The target was the magnesium transporter MgtE intracellular domain-containing protein from Oscillibacter.

Target sequence: MDDKTRQTINQLNQDPATVQRLLTSQDGRRLVEMMTQANGGAAMQQAAMSAMRGDSARITQMINQLMQSPEGAALVERINQATQK

Starting antibody Fv, with heavy and light chains each numbered sequentially: VH: EVQLVESGGDLVKPGGSLKLSCAASGFTFSSDWMSWVRQTPDKRLEWVATIYDDGNEKYYPDTVKGRFTISRDNAKNTLYLQMSSLKSEDTAMYYCTRNPVTDISDGEVYGYWGQGTSVTVSS VL: NIMMTQSPSSLAVSAGEKVTMNCKSSQSENPIEDGFAPHAWYQQKPGQSPKLLIYWYSNRNSGVPDRFTGSGSGTDFTLTISSVQTEDLAVYYCHQDDFKSRWTFGGGTKLEIK

Modelled complex:
């Protein structure tokens, strides 16, 4: 995972307003769609619950796997740019 | 200013075909997901189709699947709905619309609808 | 497909009164998708296209007066008008995107001013 993506995840953990904007955005919607398609809804739910308990390792792994595709990498880059202003 | 202008609505007979257009301006059309929604004479709103920004992913309810095709021409900033095997139940005002989404960086919200184009399917 | 039930179907109130209308959607097979599906409210005044009032349960769109309040979560959500004005005469629709890019609208609530 590159440094920009790590910085974006750290920012999102500390900024609920930006998380809300991400979740209501087209790119945020697409991110959740692609991760759910790749991992399944049950795995996504388990990863989300772990992140809420302070363990983001599973979500981070899913993002790393997503970034191995050209579409996923482009999507994450757009999100990084939009969140870092 | 965002504008969505629908056209191509007409009176057609059951079994007929019709192609609707929506001209878009005031936003980056090629980056947005777009939808068609219809309003039937009893004022109910029914989603008809959604197309993703590159045109490769398209979604429909069962009521129109196989009869309607959504498409886009990003070079012309135009959204289309090709309708075939039309039924009386397809009589409605057809709107094109942007999804109600927010911009991540500044929180601006988009959710504009056009003025609609009227389709009547009657023998 | 998600089913949405909107209530009441119509109501009439005097200007200045408080109005509450409700929507309930069916749950999807995937609860994580339910948690990320946008919920919205639209207003359609006579002779006009629908206009977005509320997105993501409770956020007012630009230019929407403070008397409009959205609330709720998941499958249950409400629209409240704290002091109805004569210009609020409209049909109000709830909306959910089921996250598989399928949209569902409630049947509408027609608000009349006595």
């Amino acid at each position: 995972m590159d440094d920009k993506t790590r910085q974006t995840i750290n920012q999102l953990n500390q900024d609920p307003a930006t998380v809300q904007r991400l979740l209501t955005s087209q790119d945020g919607r697409r991110l959740v769609e692609m991760m759910t398609q790749a991992n399944g809804g049950a795995a996504m739910q388990q990863a989300a619950m772990s992140a809420m308990r302070g363990d983001s390792a599973r979500i981070t792994q899913m993002i790393n796997q997503l970034m191995q595709s050209p579409e996923g990498a482009a999507l994450v880059e757009r999100i990084n740019q939009a969140t870092q202003k | 200013e965002v504008q969505l202008v629908e056209s191509g609505g007409d009176l057609v007979k059951p079994g007929g075909s019709l192609k609707l257009s929506c001209a878009a301006s005031g936003f980056t059309f090629s980056s947005d997901w777009m939808s068609w929604v219809r309003q039937t004479p009893d004022k109910r709103l029914e989603w008809v189709a959604t197309i993703y920004d590159d045109g490769n992913e398209k979604y429909y309810p069962d009521t129109v699947k196989g009869r309607f095709t959504i498409s886009r021409d990003n070079a012309k900033n135009t959204l289309y709905l090709q309708m075939s095997s039309l039924k009386s139940e397809d009589t409605a005002m057809y709107y094109c619309t942007r999804n109600p989404v927010t911009d991540i960086s500044d929180g601006e919200v988009y959710g504009y609808w056009g003025q609609g184009t009227s389709v009547t399917v009657s023998s | 497909n998600i089913m949405m039930t909107q209530s009441p179907s119509s109501l009439a109130v005097s200007a200045g009164e408080k109005v509450t209308m409700n929507c309930k959607s069916s749950q999807s097979e995937n609860p994580i998708e339910d948690g990320f599906a946008p919920h919205a409210w639209y207003q359609q005044k006579p002779g006009q296209s629908p206009k977005l009032l509320i997105y993501w349960y409770s956020n007012r769109n630009s230019g929407v007066p403070d008397r409009f309040t959205g609330s709720g979560s998941g499958t249950d959500f409400t629209l409240t008008i704290s002091s109805v004005q004569t210009e609020d005469l409209a049909v109000y629709y709830c909306h959910q995107d089921d996250f598989k890019s399928r949209w569902t609208f409630g049947g509408g609530t027609k608000l009349e001013i006595k």

All structures and outcomes described here are a structural model's predictions, plausible but never measured.

## Variant 1: light P31Y and N59H

Once light P31Y and N59H were in the sequence, predicted affinity was about that of the starting design, which remained the baseline. Light Tyr31, like the proline, only grazed target Gln45. Light His59 kept the asparagine's hydrogen bond to target Gln20 and added some packing there. Elsewhere, light Tyr55 settled against target Thr24 while light Ile32 let go of target Gln45, so small gains and losses may have cancelled.

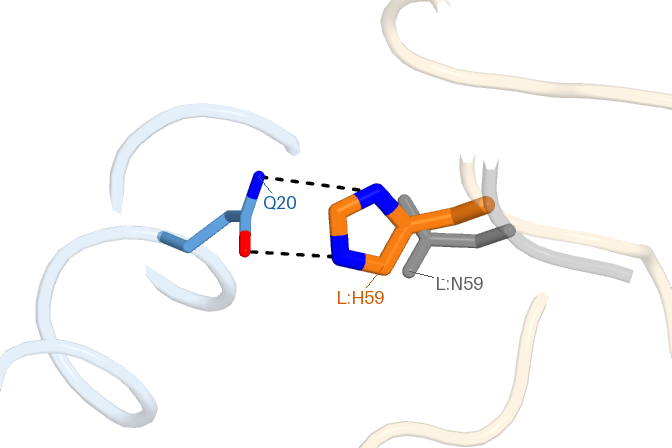
Light N59H beside target Gln20, with the old side chain in gray, the new one in orange and the target in blue. Throughout, dashed lines are the polar contacts of just the one model drawn; the description keeps to bonds found in a majority of the models.

## Variant 2: light N30H

When light N30H was introduced into the baseline, predicted binding held steady. The asparagine had only brushed target Gly41, and the histidine found no lasting partner. This position apparently had little to lose.

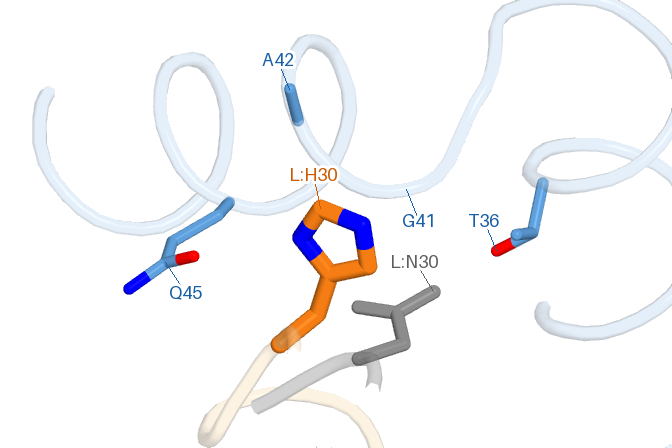
Light N30H with target Thr36, Gly41, Ala42 and Gln45.

## Variant 3: heavy W33R and light I32F

Following heavy W33R and light I32F, the modelled complex showed impaired binding. Heavy Trp33 had rested against target Gln26 and Arg30, with a backbone hydrogen bond to Gln26, while light Ile32 had nestled against target Gly41, Met44 and Gln45. The variant could not be placed reliably, leaving its contacts unknown. An arginine might repel target Arg30, and a phenylalanine might crowd the isoleucine's site, but neither substitution was tested alone.

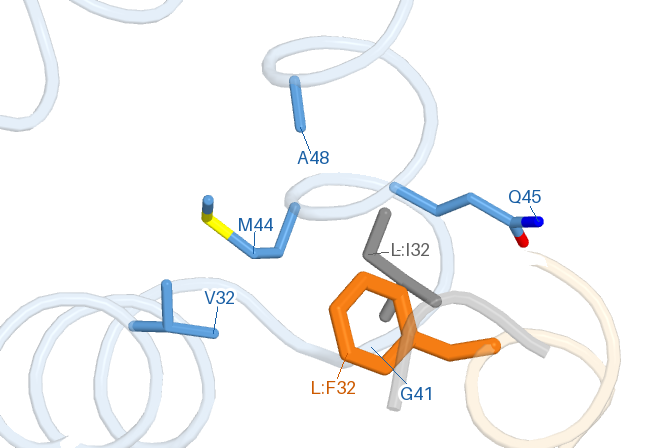
Light I32F with target Val32, Gly41, Met44, Gln45 and Ala48.

## Variant 4: light D97W

For light D97W, the predicted verdict was neutral. Light Asp97 had formed a salt bridge with target Arg29, which the tryptophan hardly reached. Heavy Thr102 and light Phe99 also lost packing against target Thr24 and Glu33, respectively. A new backbone hydrogen bond from light Phe36 to target Arg29 may have compensated, or the salt bridge may simply have contributed little.

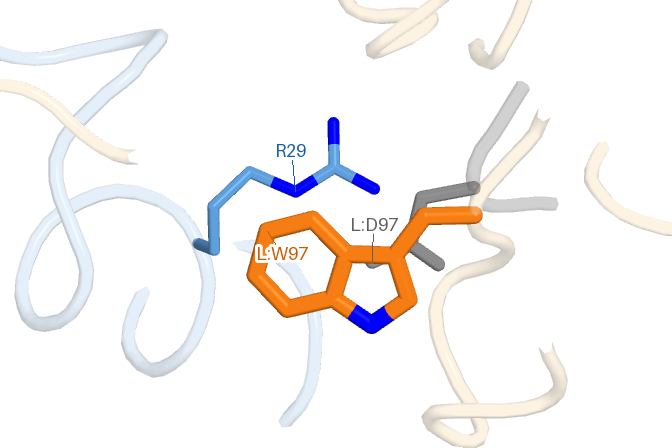
Light D97W beside target Arg29.

## Variant 5: light F99Y

With light F99Y in place, computed affinity was essentially unchanged. The phenylalanine had lain against target Val32 and Glu33. Tyrosine kept the Val32 contact, exchanged Glu33 for target Arg29, and hydrogen-bonded to the backbone of target Leu23. A buried hydroxyl gives up bonds to water, which could explain why the extra bond brought no advantage.

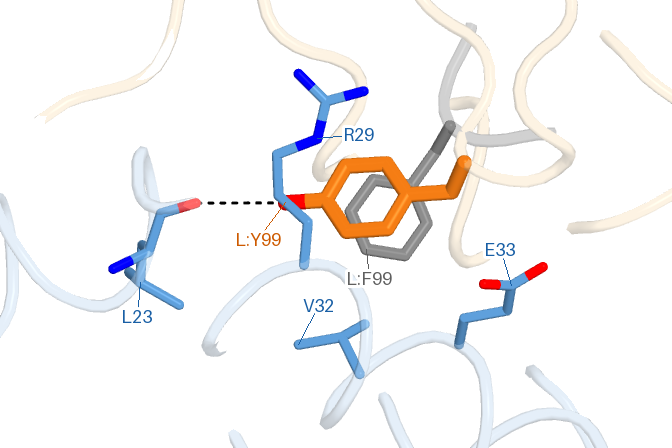
Light F99Y among target Leu23, Arg29, Val32 and Glu33.

## Variant 6: heavy I104L

When heavy I104L entered the baseline, modelled binding stayed level. The isoleucine had made a backbone hydrogen bond to target Arg21 and tucked against target Leu22, Ser25, Ala82 and Thr83. Leucine preserved the bond and most of the packing, trading Ser25 for target Arg21 and Ile79. This largely nonpolar patch seemed to accept either shape of hydrophobic side chain.

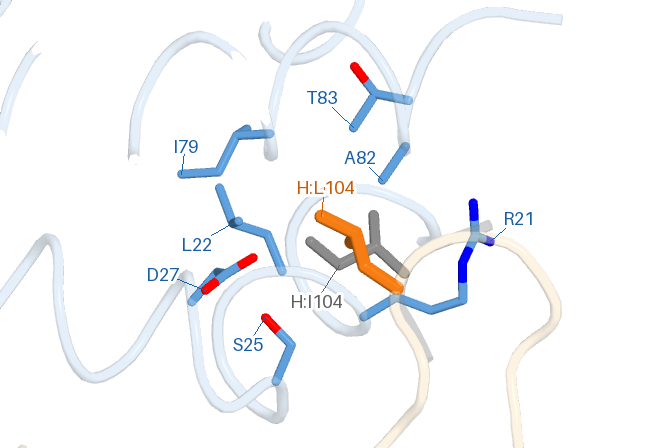
Heavy I104L with target Arg21, Leu22, Ser25, Asp27, Ile79, Ala82 and Thr83.

## Variant 7: heavy K58I

After heavy K58I, the complex showed no real change in predicted binding. Neither lysine nor isoleucine made lasting contact with the target. Neighbouring heavy Glu57 no longer sat close to the like charge of target Glu33, but that relief apparently counted for little.

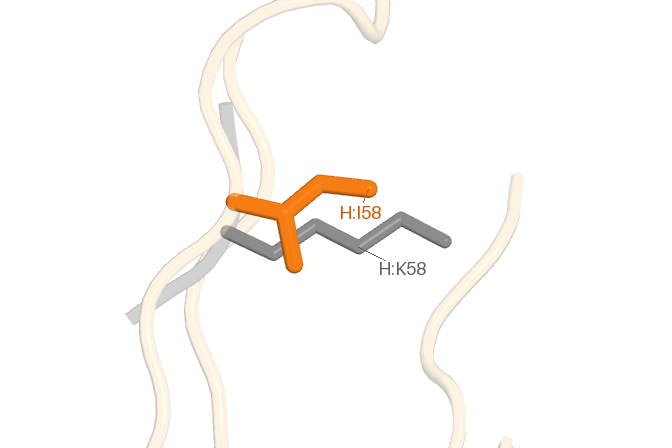
Heavy K58I, with no target residue near enough to draw.

## Variant 8: heavy G107A

The computed verdict on heavy G107A was a large loss. The glycine had scarcely met target Arg21, and the alanine variant had no dependable placement, so direct contacts do not explain the drop. Glycine permits tight spaces and backbone angles that other residues resist, and even a methyl group may have disturbed the CDR-H3 loop.

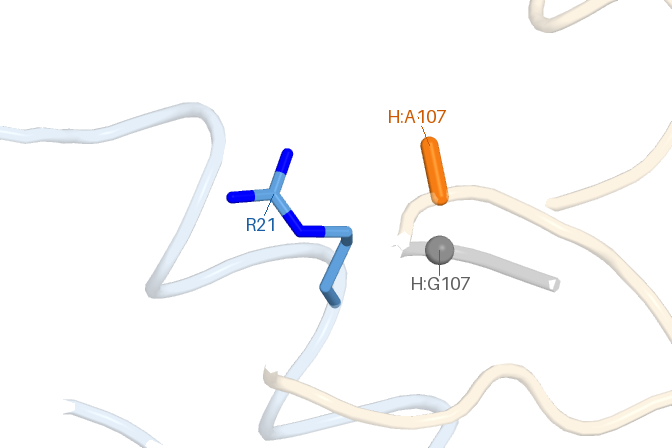
Heavy G107A beside target Arg21.

## Variant 9: heavy I104K

Once heavy I104K was in the sequence, predicted affinity was far lower. Isoleucine had filled the patch around target Leu22 and Ala82, whereas the lysine variant yielded no trustworthy arrangement of the complex. Since leucine had been tolerated, the likely problem was charge: lysine is costly to bury, especially near the positive target Arg21.

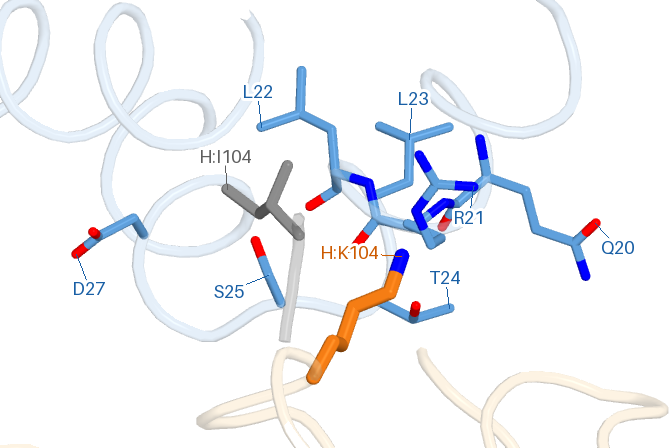
Heavy I104K laid onto the earlier design's pose, with target Gln20 through Ser25 and Asp27.

## Variant 10: light W56Y

When light W56Y was introduced, binding was predicted to hold steady. Tryptophan had covered target Leu23 and Thr24, while tyrosine covered target Gln20 and Thr24. Either aromatic ring appeared to give this stretch of helix an adequate surface to lean on.

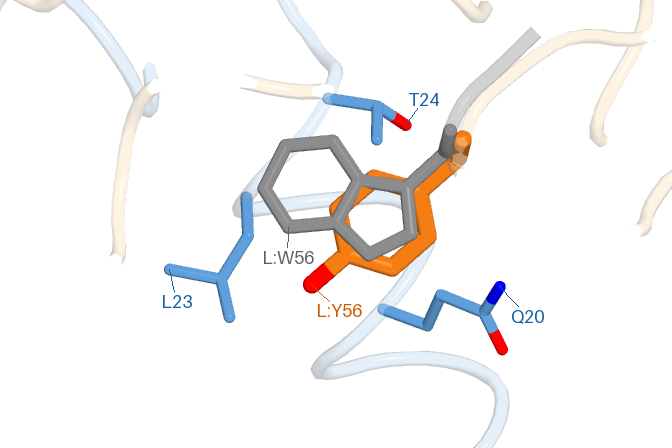
Light W56Y with target Gln20, Leu23 and Thr24.

## Variant 11: heavy D106T

Following heavy D106T, the modelled complex showed improved binding, and this variant became the baseline. Both aspartate and threonine only skimmed target Arg21, so the contact changes lay elsewhere. Heavy Ser105 gained a backbone hydrogen bond to target Arg21, light Tyr55 met target Thr24, and light Trp56 shifted from target Leu23 to Gln20. Light Asn59 lost its hydrogen bond to target Gln20, and heavy Glu57 was no longer close to target Glu33. Threonine may have helped indirectly by changing how CDR-H3 sat against the target.

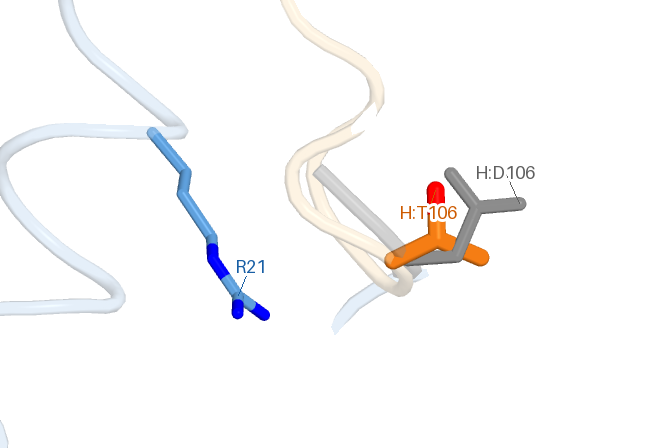
Heavy D106T beside target Arg21.

## Variant 12: heavy E57D

For heavy E57D, the predicted verdict against the new baseline was neutral. Aspartate made the same salt bridge to target Arg30 as glutamate had. The long, flexible arginine could presumably reach either acid.

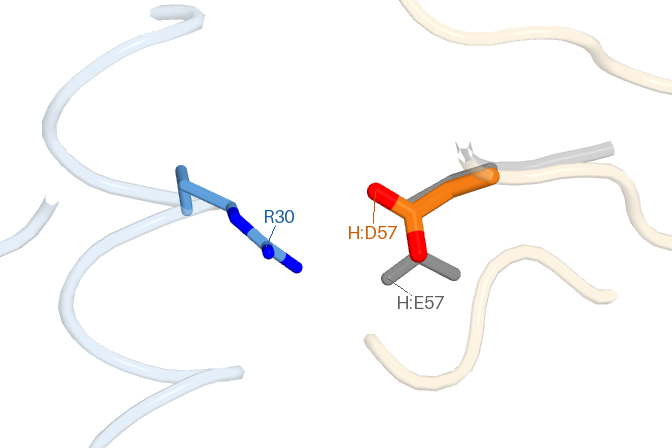
Heavy E57D beside target Arg30.

## Variant 13: heavy I104A and S105Y

With heavy I104A and S105Y in the sequence, computed affinity was much lower. Heavy Ala104 retained the backbone hydrogen bond to target Arg21 but lost the packing against target Leu22, Ser25 and Ala82. Heavy Tyr105 kept the serine's contact with target Ala82 and reached target Gln81 and Lys85, but gave up its own backbone bond to Arg21.

Gains elsewhere, including a hydrogen bond from heavy Thr102 to the backbone of target Thr24, did not make up the difference. An emptied hydrophobic patch would fit the earlier results at heavy position 104, although the tyrosine may share the blame.

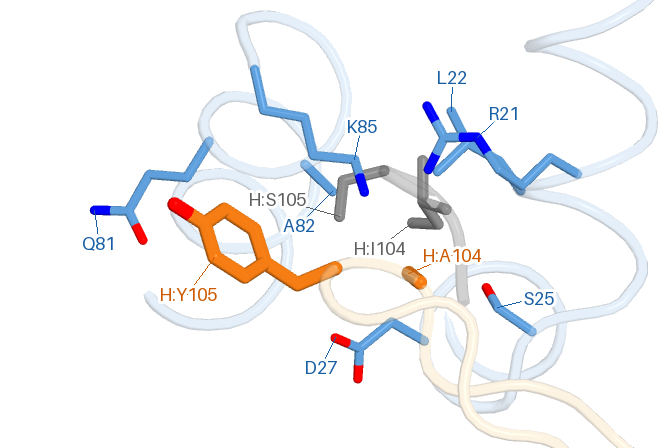
Heavy I104A and S105Y with target Arg21, Leu22, Ser25, Asp27, Gln81, Ala82 and Lys85.

## Variant 14: heavy Y59R and light S101D

When heavy Y59R and light S101D were added to the baseline, predicted binding declined. Heavy Arg59 replaced the tyrosine's hydrogen bond to target Glu33 with a salt bridge. Light Asp101 formed another with target Arg29, which the serine had hardly touched. However, both light Asp101 and heavy Glu57 now lay near the negative target Glu33. Repulsion and the cost of stripping water from charged groups may have outweighed the new pairs, though the two substitutions cannot be judged separately.

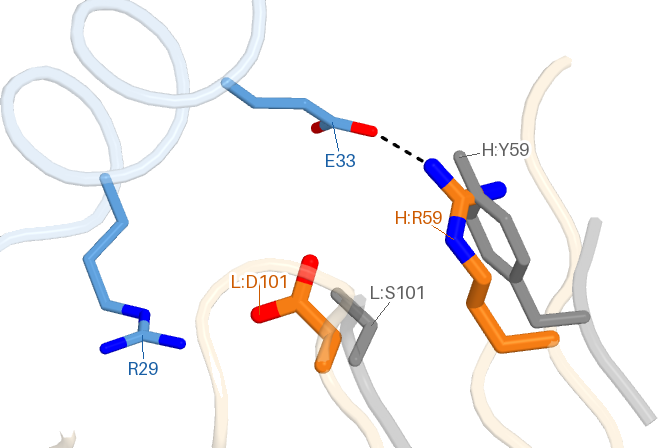
Light S101D and heavy Y59R with target Arg29 and Glu33.

## Variant 15: heavy Y52F

After heavy Y52F, the complex showed weaker predicted binding. The tyrosine had pressed against target Arg30 and Glu33 and hydrogen-bonded to Glu33. Phenylalanine kept only the Arg30 contact, and renewed packing between light Trp56 and target Leu23 did not compensate. Because the two side chains differ only by a hydroxyl, its bond to the glutamate probably mattered.

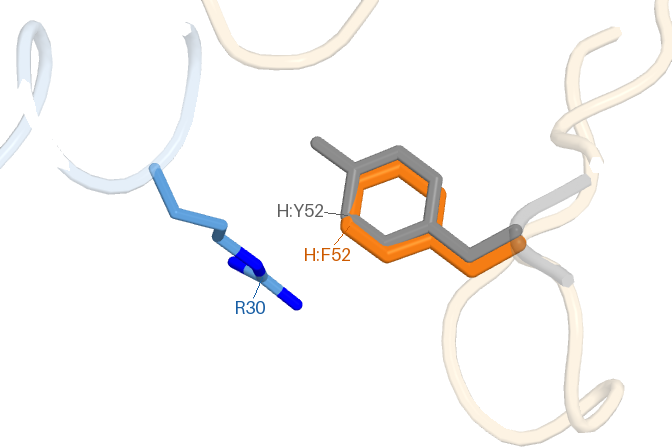
Heavy Y52F beside target Arg30, with the old binder laid onto the new pose.

## Variant 16: light G35Y and P38I

The computed verdict on light G35Y and P38I was a gain, and both joined the baseline. Light Gly35 had made no lasting contact, whereas the tyrosine just reached target Ala48 and Met52. Light Ile38 kept the proline's packing against target Arg29 and extended it to target Thr24. Heavy Trp33 also came to rest against target Arg29. Fuller packing or a reshaped CDR-L1 loop could explain the gain, but neither substitution can take sole credit.

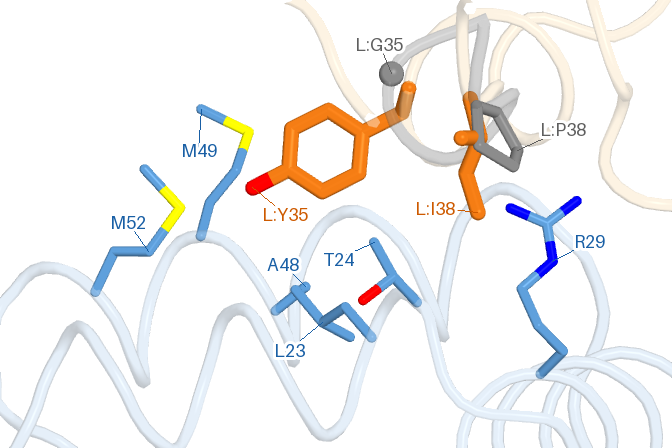
Light P38I and G35Y with target Leu23, Thr24, Arg29, Ala48, Met49 and Met52.

## Variant 17: light Y35F

Once light Y35F was in place, expected affinity was about the same, so tyrosine stayed in the baseline. Where tyrosine had only brushed target Ala48 and Met52, phenylalanine sat against target Gln45, Ala48 and Met49. The hydroxyl seemed dispensable beside this mostly nonpolar surface, and closer packing brought no clear benefit.

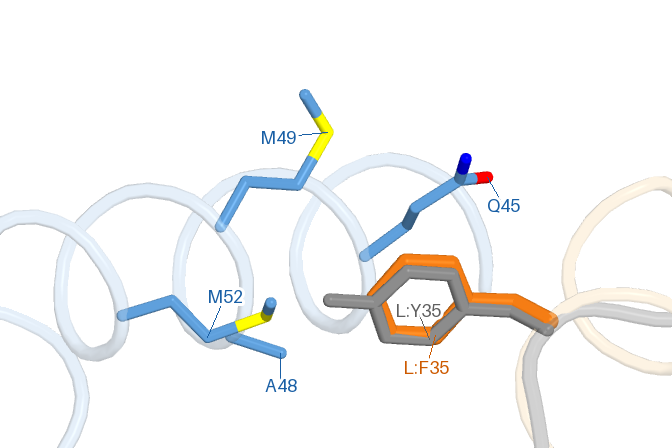
Light Y35F with target Gln45, Ala48, Met49 and Met52.

## Variant 18: heavy V101D

When heavy V101D was introduced into the baseline, predicted binding improved, and the substitution was kept. Aspartate preserved the valine's packing against target Ser25 and Gln26 and added a hydrogen bond to the Gln26 backbone. That residue lies at the start of a helix, where exposed backbone NH groups often welcome a carboxylate, which may explain the gain.

Elsewhere, heavy Ser105 met target Lys85, and hydrogen bonds seen in some earlier models returned, from heavy Tyr59 to target Glu33 and from heavy Thr102 to the backbone of target Thr24.

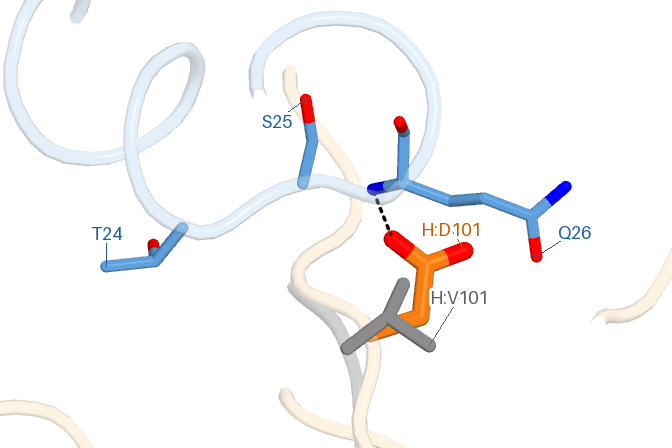
Heavy V101D with target Thr24, Ser25 and Gln26.

## What this target wants from a binder

The best design overall was variant 18, carrying heavy V101D and D106T with light G35Y and P38I. It was predicted to bind far better than the starting design, and its interface was modelled with confidence.

Final sequence: VH: EVQLVESGGDLVKPGGSLKLSCAASGFTFSSDWMSWVRQTPDKRLEWVATIYDDGNEKYYPDTVKGRFTISRDNAKNTLYLQMSSLKSEDTAMYYCTRNPDTDISTGEVYGYWGQGTSVTVSS VL: NIMMTQSPSSLAVSAGEKVTMNCKSSQSENPIEDYFAIHAWYQQKPGQSPKLLIYWYSNRNSGVPDRFTGSGSGTDFTLTISSVQTEDLAVYYCHQDDFKSRWTFGGGTKLEIK

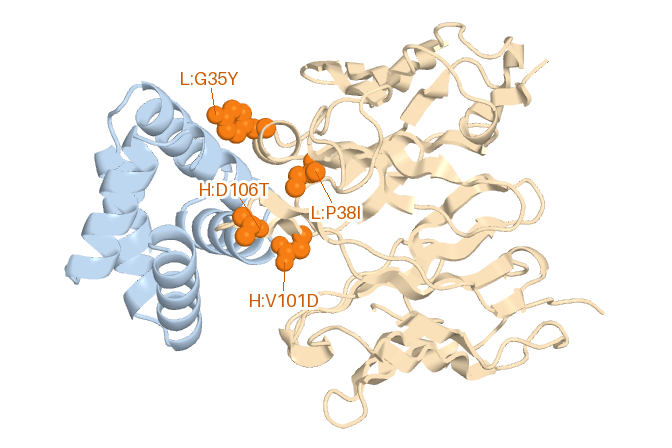
The whole final complex, with the target in pale blue, the binder in pale orange and side chains that differ from the start as orange spheres.

The predictions favored a CDR-H3 fitted closely to target Arg21 through Gln26. On the heavy chain, that meant Asp101 and Thr102 bonding to the target backbone, isoleucine or leucine at 104 against target Leu22 and Ala82, threonine over aspartate at 106, and glycine at 107. Around target Arg30 and Glu33, the favored design used the ring of heavy Trp33, the hydroxyls of heavy Tyr52 and Tyr59, and an acid at heavy 57, where either length served.

On the light chain, the predictions favored hydrophobic coverage: Ile32 against target Met44, Phe36 and Phe99 around target Val32, and an aromatic ring at 35 together with Ile38. Tyrosine was an equal alternative at light 56 and 99, and the salt bridge from light Asp97 appeared replaceable.

The models argued most strongly against lysine at heavy 104, alanine at heavy 107, and shrinking heavy 104 while enlarging 105. They also disfavored removing the heavy Tyr52 hydroxyl, pairing heavy W33R with light I32F, and crowding extra charges around target Arg29 and Glu33, even when those charges formed salt bridges.